# A nanobody against the mannitol repressor

Our target was the mannitol repressor from Enterobacteriaceae.

Target sequence: MKKIGQSLGEYMDMIEATDDELSVVIKGHYGLEDIIEKILTVSIPSSDALDFKRITFILKVDLLISLGVLDRTFKPMFNFINSIRNKFAHNPYSLFEEKDAVKIKTILMQQKVFNHLLLNSIQPKDVLKDSLCCAYALIEAILKNKYKEIHAAKLVNERVIKILGPVEKPEQRVRREAFYKKVEDELRVIYPELYN

Starting nanobody, numbered sequentially: QVQLQESGGGLVQAGSSLRLACAATGSDSTFFRNGWYRQAPGKQRGMVAIIFPSRSKIYADSVKGRFTISRDNAKNTVYLQMNSLKPEDTATYYCHAADITYEGGEDYNPEYWGQGTQVTVSS

Backbone model:
């Protein structure tokens, strides 16, 4: 059953509580894919036409980039995380080695948003966990911004309808209203403070 | 407006313990990274402890084994447990937080500082 609404704090607590590298990689990647799917769901009006089970992790990242939601310079980070998940899925005795830690740190240090947050750590397991949390924090920030944009667009659209009256077909309005309700219901669960 | 407020400081005798807390208001998310810094009169502000999302922690050499940083993400609160306090630990202690934002296609890592709480350790 897919969990609805995992905050950054909940993700960090899950990663923190997990000692086993295989479990960290699998759970960490699953959590990233889940929040990426949420952005896709709210960014695509008829997203229920997509079968996310048939879409790869990297294709989901490419869709975010194509929608203009995620800057393409972040793709190497997601590629590497996905390659680590595939490594562990292929061989459950895999290790997250020092060379892997150096690689992901190099990728992250190329990004302005991360390069002041990371310190030299010699423990690969800590680097793995921190890197997953970096990726999740970025995507959560993007999701929050996307929800704010949708809410603002809803308010503008309501003002236009009040002034000019409805200009869309009834079935299009029903779909749009269902979309806004879905987004608002999710926002109330994930970020209830926005609705005080 | 994000605000950090330290508490738990005071005057204690050497060998005592104190627990500092840092509560955040005005934040709608968990901070990515937290830390404690201190500044004694006539000295530069220095790192005491940093906690990362992984639970990895960095301590200044002078406090290793005596101080413990922790955080409660549900309460958005960071703690510093200070044991075996020494007169040289006397300083103003500052809470620090760093976050990740993504606004208008630009990536930012805003930082926040508390006002400070005084810890004084007498002989």
């Amino acid at each position: 059953m897919k969990k609805i609404g995992q905050s950054l704090g909940e993700y960090m607590d899950m990663i923190e509580a997990t000692d086993d590298e295989l479990s960290v990689v699998i759970k960490g990647h699953y959590g990233l894919e889940d929040i990426i799917e949420k952005i896709l769901t709210v960014s695509i009006p008829s997203s229920d036409a997509l079968d996310f089970k048939r879409i790869t992790f990297i294709l989901k990242v490419d869709l975010l980039i194509s929608l203009g939601v995620l800057d393409r310079t972040f793709k190497p980070m997601f590629n590497f995380i996905n390659s680590i998940r595939n490594k562990f899925a292929h061989n459950p005795y895999s290790l997250f080695e020092e060379k892997d830690a150096v690689k992901i740190k190099t990728i992250l240090m190329q990004q302005k948003v991360f390069n002041h947050l990371l310190l030299n750590s010699i423990q690969p397991k800590d680097v793995l966990k921190d890197s997953l949390c970096c990726a999740y924090a970025l995507i959560e920030a993007i999701l929050k911004n996307k929800y704010k944009e949708i809410h603002a667009a809803k308010l503008v659209n309501e003002r236009v309808i009040k002034i000019l009256g409805p200009v869309e077909k009834p079935e299009q309005r029903v779909r749009r209203e269902a979309f806004y309700k879905k987004v608002e219901d999710e926002l109330r669960v994930i970020y209830p403070e926005l609705y005080n | 407006q994000v605000q950090l407020q330290e508490s738990g400081g005071g005057l204690v005798q050497a060998g005592s313990s104190l627990r500092l807390a840092c509560a955040a208001t005005g934040s709608d998310s968990t901070f990515f990274r937290n830390g404690w810094y201190r500044q004694a009169p006539g000295k530069q502000r220095g790192m005491v402890a940093i906690i990362f999302p992984s639970r990895s922690k960095i301590y200044a050499d002078s406090v290793k084994g005596r101080f413990t940083i922790s955080r409660d993400n549900a309460k958005n609160t960071v703690y510093l447990q200070m044991n075996s306090l020494k007169p040289e630990d006397t300083a103003t202690y500052y809470c620090h937080a760093a976050d990740i934002t993504y606004e208008g296609g630009e990536d930012y890592n805003p930082e926040y500082w508390g006002q400070g709480t005084q810890v004084t350790v007498s002989s």

All structures and changes in binding described here were computed, and none was checked by measurement.

## The loops facing target L117 and A141

We began with S56W+Y102Q. Binder S56, in CDR2, grazed target D126 and D130, while Y102, in CDR3, packed against target L138, A141 and I142 and hydrogen-bonded to the D71 backbone. Predicted affinity decreased sharply. The tryptophan reached target S121 and I122, but the glutamine only brushed its surroundings. Losing nonpolar packing at 102 may have contributed, although the substitutions were not separated.

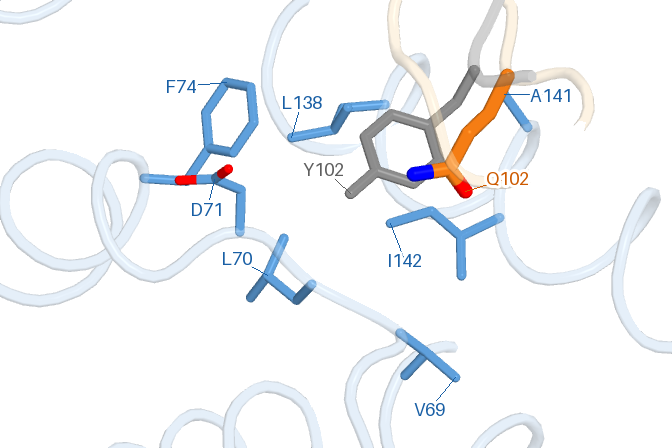
Y102Q with target D71, L138, A141 and I142, showing the old side chain in gray, the new one in orange and target residues in blue. Here and below, any dashes link polar atoms that lie close in one sampled model; the description keeps to bonds found in a majority of the models.

The next candidate was S29Q+I100R. In CDR1, S29 hydrogen-bonded to target K144; in CDR3, I100 lay among target V113, F114, L117 and A137. The modelled interface deteriorated badly, and no reliable binding pose emerged. We had no new contacts to read, but a charged arginine was plausibly a poor fit for so greasy a site.

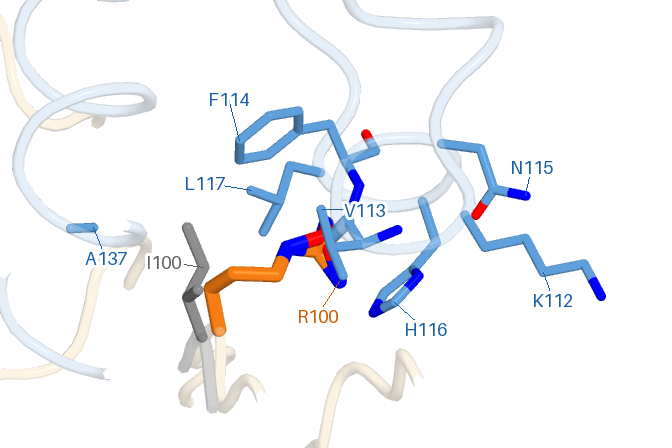
I100R with target V113, F114, L117 and A137.

Then came R33L+P53R. R33, in CDR1, packed on target L117 and hydrogen-bonded to its backbone, and P53, in CDR2, rested on target M12 and C133. This pair was predicted to be very harmful, again leaving the pose uncertain. Leucine could not supply that side-chain hydrogen bond, and arginine may have crowded the proline's site.

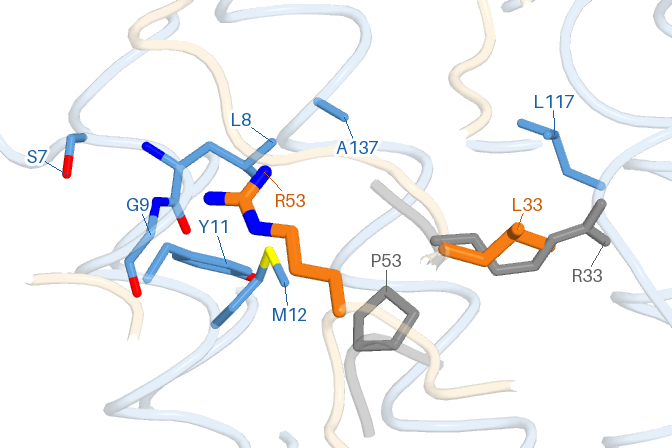
R33L+P53R, laid onto the earlier design's pose, with target L8, M12, L117 and A137.

## CDR2 and its neighbouring loops

In I50L+R55V+A98P+D99H, the main contact at stake was the salt bridge from binder R55 to target E16. A98 skimmed target L117, and I50 and D99 had no stable partners. Predicted affinity decreased. V55 still touched E16 without the charge pairing, L50 grazed target L118, P98 packed on target H116 and L117, and H99 made a backbone hydrogen bond to H116. These contacts did not single out a cause.

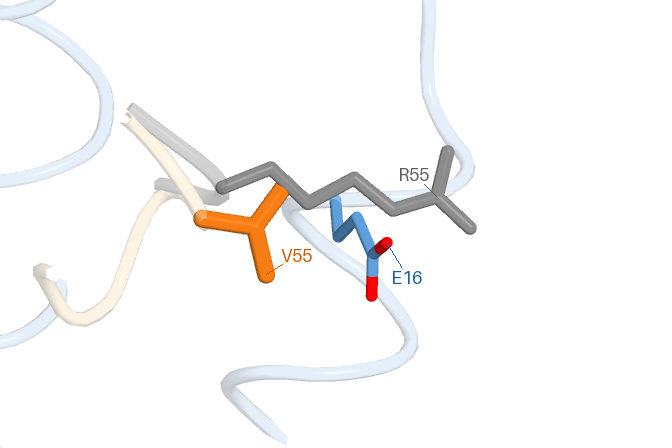
R55V with target E16.

Still working from the starting design, we came to F52Y+N109D. F52, in CDR2, packed on target L119, and N109, in CDR3, on target L117. The modelled interface held about steady. The tyrosine hydrogen-bonded to the backbone of target L117 and L118 and touched I122, while the aspartate made no lasting contact. Gain and loss may have cancelled, and neither substitution was kept.

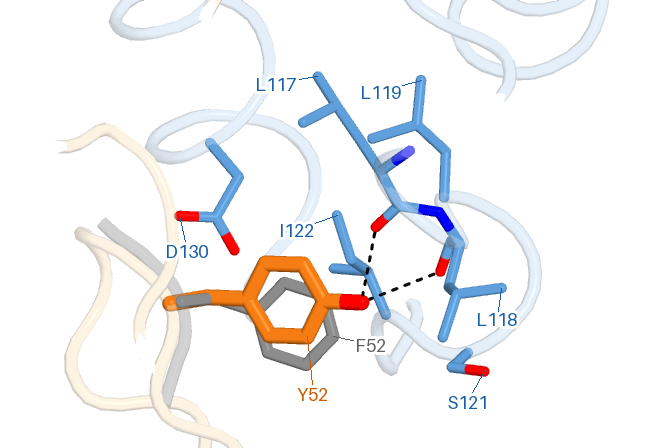
F52Y with target L117, L118, L119 and I122.

R55K+I58K changed two CDR2 residues, the arginine paired with target E16 and the isoleucine resting on target L119. It was predicted to be harmless, though not helpful enough to keep. K55 formed a salt bridge with target D13 and still touched E16, and K58 hydrogen-bonded to target N120. Apparently these exchanges were about even.

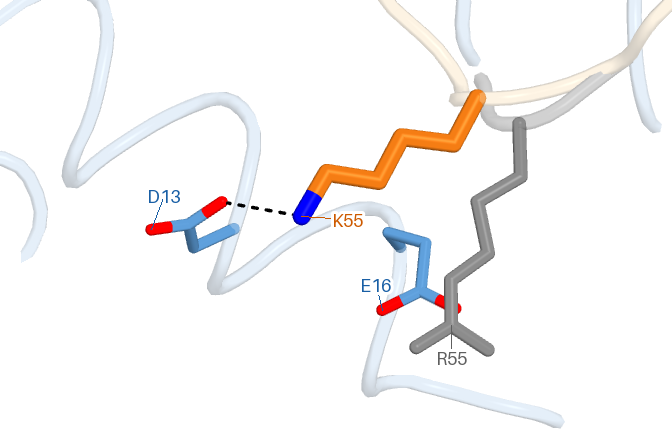
R55K with target D13 and E16.

The same lysine appeared in F31R+R55K, replacing the E16-bound arginine alongside a change to CDR1's F31, which only brushed target M12. Predicted affinity decreased steeply, and the model found no convincing pose. Because K55 had been tolerated in the previous candidate, suspicion fell on F31R. Perhaps the phenylalanine supported its own loop, a role that target contacts would not reveal.

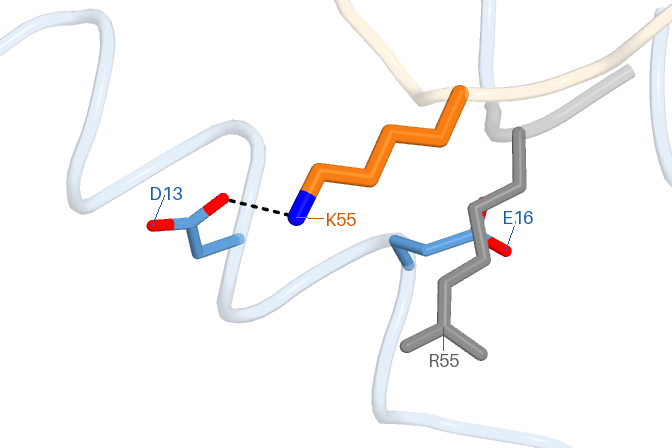
R55K with target D13 and E16.

## Target A141, I142 and C133

A98V+Y102V put two valines into CDR3. A98 had only skimmed target L117, whereas Y102 covered target L138, A141 and I142 and bonded to the D71 backbone. The modelled interface improved, and this became the best design so far. V98 packed properly on L117, and V102 sat against target A141, I142 and N145. Compact nonpolar side chains seemed to suit these surfaces, even without the tyrosine's hydrogen bond, though the credit belonged to the pair.

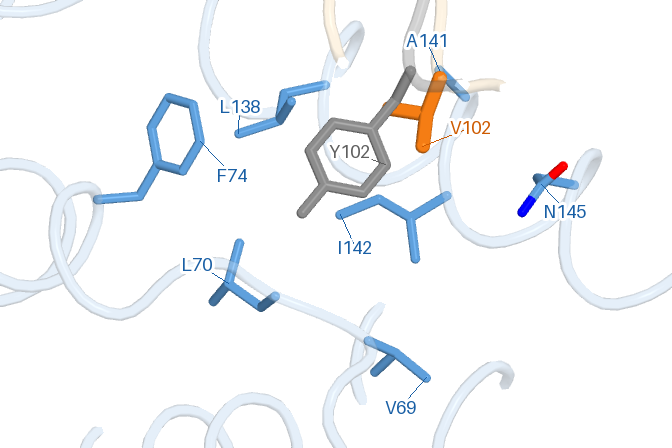
Y102V with target L138, A141, I142 and N145.

On that background, P53S+V102Y replaced the proline lying on target M12 and C133 and the valine lying on target A141, I142 and N145. Predicted affinity decreased greatly. The tyrosine recovered its earlier contacts, and the serine kept the proline's partners while hydrogen-bonding to target D130. However, binder R33 and V98 both lost hold of target L117. A looser CDR2 or the bulkier residue at 102 may have shifted the binder.

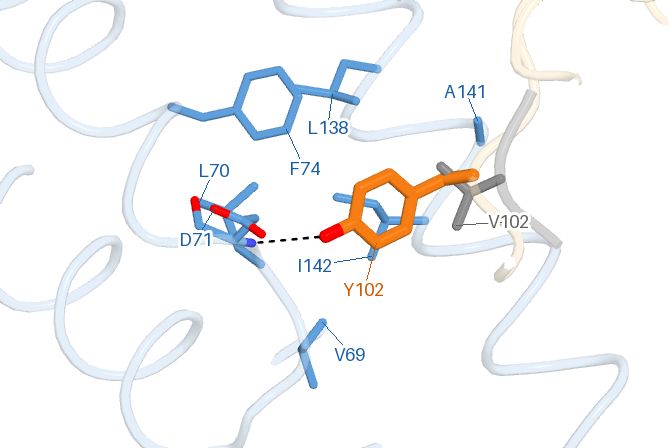
V102Y with target D71, L138, A141 and I142.

D28M+T30K+F52M+P53L spanned CDR1 and CDR2. D28 had a salt bridge to target K144, T30 touched target G9, F52 covered target L118 and L119, and P53 met target M12 and C133. The combination was predicted to be harmful. Both methionines found packing, and L53 additionally reached target L8 and C134, but binder F32 lost C133 and C134. The salt bridge also vanished, and K30 sat near K144, so repulsion and displacement of F32 were both plausible costs.

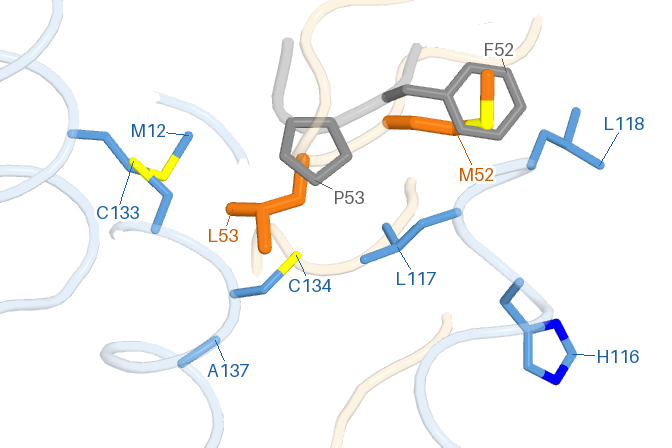
F52M+P53L, with the old binder laid onto the new pose, beside target M12, L117, L118, C133 and C134.

## CDR2 beside target D130

S54G+R55G removed two adjacent side chains. S54 touched target D126 and K129 and hydrogen-bonded to D130 through both side chain and backbone; R55 now formed salt bridges with target D13 and E16. Predicted affinity increased, giving a new best design so far. G54 retained the backbone bond, G55 made only glancing contact, and binder S56 gained a hydrogen bond to D130. Glycine may have let the turn settle more comfortably, and the salt bridges appeared dispensable here.

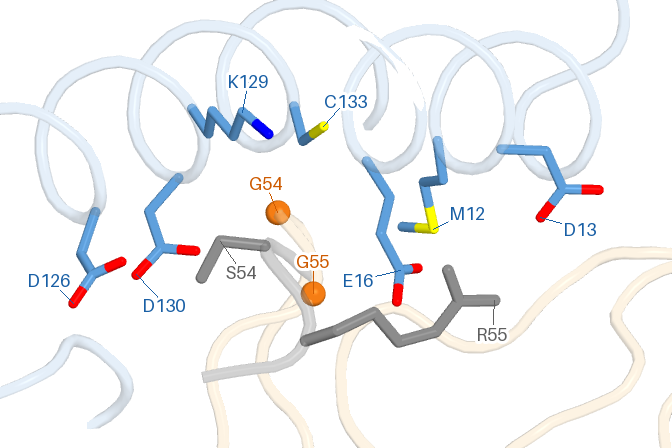
S54G+R55G with target D13, E16, D126, K129 and D130.

We moved on to F52D+I58G+V102Y+N109M. F52 packed along target L117 to L119, I58 grazed L119, V102 met target A141 and I142, and N109 bonded to the backbone of target V113. The modelled interface deteriorated severely. Y102 and M109 kept their packing, but the bond to V113 disappeared and G58 had no steady contact. D52 brought a negative charge close to target D130, a likely liability among the four changes.

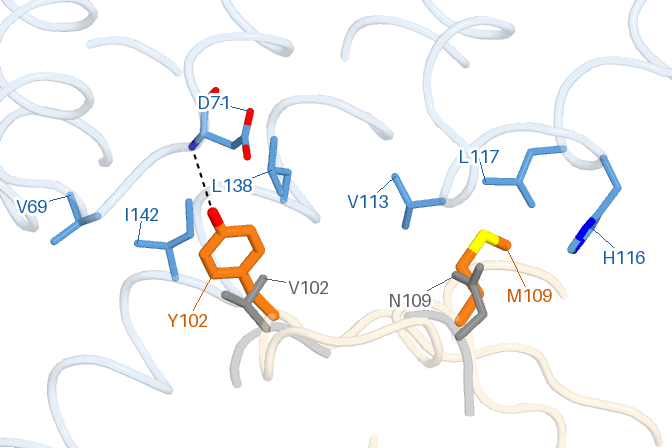
V102Y+N109M with target V113, L117, L138 and I142.

## CDR3 along target V113

The following candidate was R33Q+D99T+D107P+N109G. R33 lay on target L117, D99 had no stable partner, D107 touched target F74 and V113, and N109 bonded to the V113 backbone. Together they were predicted to be helpful, and all four entered the best design so far.

Q33 hydrogen-bonded to the backbone of target L118, while T99 remained unengaged. P107 added target L138 to the aspartate's contacts, and G109 used its backbone to bond to the V113 backbone and to target H116. Proline probably suited that nonpolar patch better than a charge did, and glycine may have allowed a closer approach.

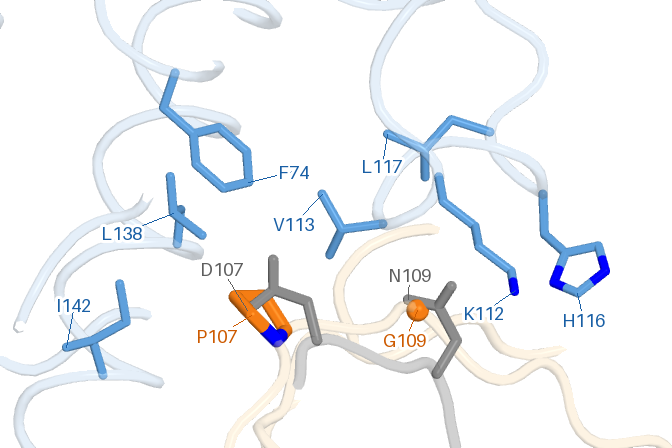
D107P+N109G with target F74, V113, H116 and L138.

I58V+Y108L altered two peripheral binder residues, which lightly touched target S121 and V113, respectively. Predicted affinity was essentially unchanged. The replacements made the same faint contacts, suggesting that little depended on these side chains, and we left them behind.

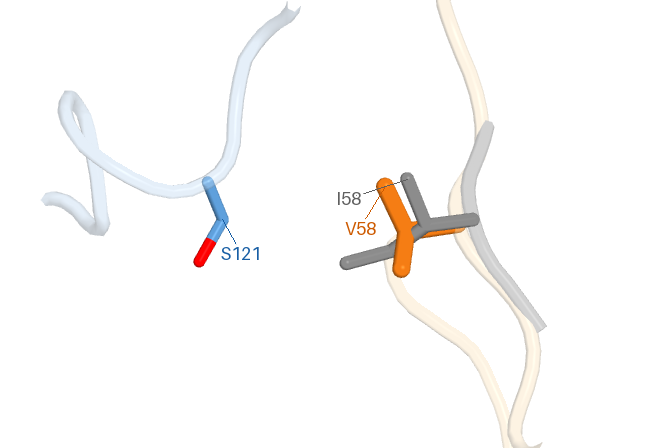
I58V with target S121.

## Between target L118 and C133

In F52Y+G54D, the outgoing phenylalanine packed on target L118, S121 and I122, and the glycine's backbone bonded to target D130. The modelled interface deteriorated drastically, with no trustworthy pose. Tyrosine at 52 had been tolerated in an earlier background, so the likelier cause was an aspartate placed beside the target's acidic D126 and D130.

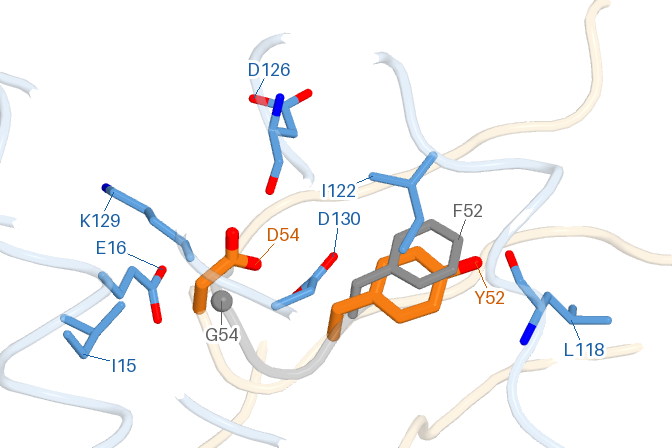
F52Y+G54D, laid onto the earlier design's pose, with target L118, I122, D126 and D130.

F32L+F52G removed two aromatic rings. F32, in CDR1, nestled among target L8, M12, L117, C133, C134 and A137, and F52 covered target L118, S121 and I122. The pair was predicted to be harmless, but without a gain it was not retained. Leucine kept all those partners except L8, while G52 barely reached target D130. New hydrogen bonds from binder S29 and T30 may have compensated, and the ring at 52 seemed optional.

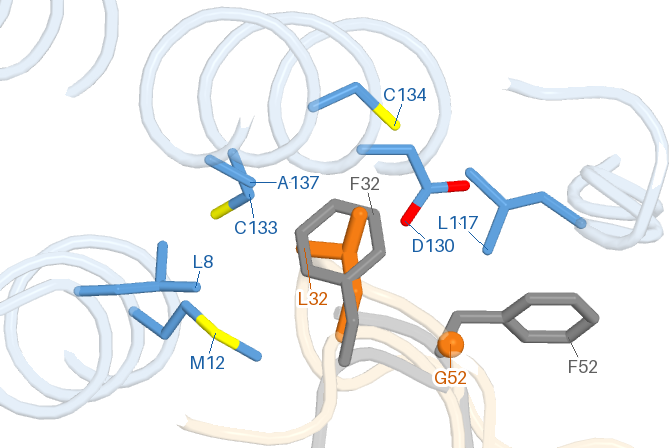
F32L+F52G with target L8, M12, L117, D130, C133, C134 and A137.

P53K+G54N replaced the proline on target C133 and the glycine bonded to target D130. Predicted affinity decreased. Yet K53 formed a salt bridge with D130 and bonded to the target L118 backbone, and N54 bonded to D130 and the target D126 backbone. Meanwhile, binder I50 and F52 lost packing. The new polar contacts may not have repaid the cost of reshaping the turn.

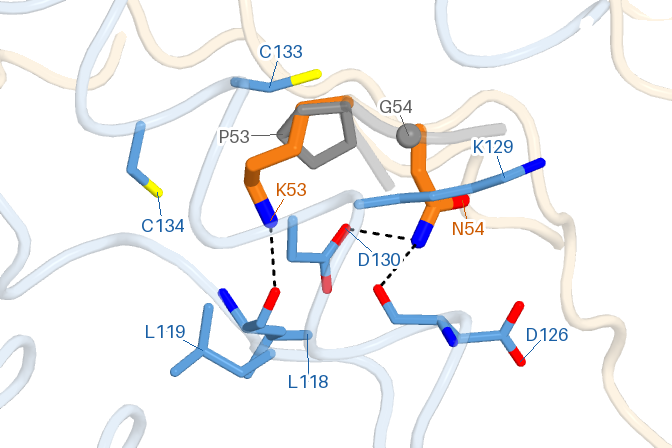
P53K+G54N with target L118, D126, K129, D130 and C133.

## What this target asked of a binder

The best design overall carried R33Q+S54G+R55G+A98V+D99T+Y102V+D107P+N109G. Its modelled interface was confident and greatly improved over the start.

Final sequence: QVQLQESGGGLVQAGSSLRLACAATGSDSTFFQNGWYRQAPGKQRGMVAIIFPGGSKIYADSVKGRFTISRDNAKNTVYLQMNSLKPEDTATYYCHAVTITVEGGEPYGPEYWGQGTQVTVSS

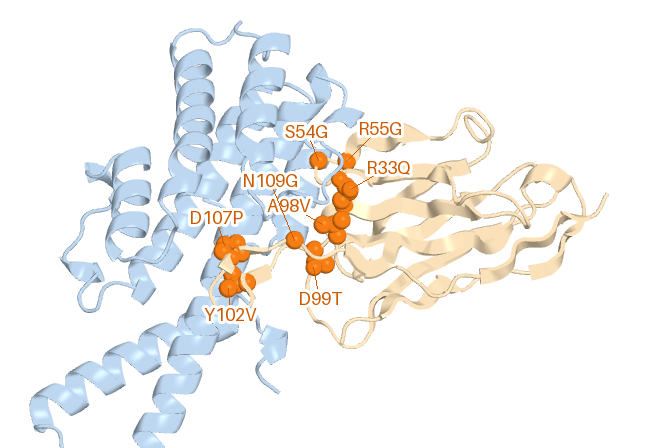
The final complex, with the target in pale blue, the binder in pale orange and side chains that differ from the start as orange spheres.

The predictions favored a nonpolar centre, with phenylalanine or leucine at binder 32 against target M12, L117, C133 and A137, and isoleucine at 100 against target V113, F114 and A137. Around it they favored compact side chains: V98 on target L117, V102 on target A141 and I142, and P107 on target F74 and L138. Binder Q33 and G109 supplied hydrogen bonds to the target loop running from V113 to L118.

In CDR2, they favored proline at 53 followed by two glycines beside target D130, while positions 52, 58 and 108 allowed some variation. They argued against acidic residues near D130, arginine at 31 or 100, lysine near target K144, and replacing P53, although each lesson came from combined substitutions. Extra hydrogen bonds and salt bridges did not reliably raise predicted affinity; close nonpolar packing and backbone contacts were the better guide.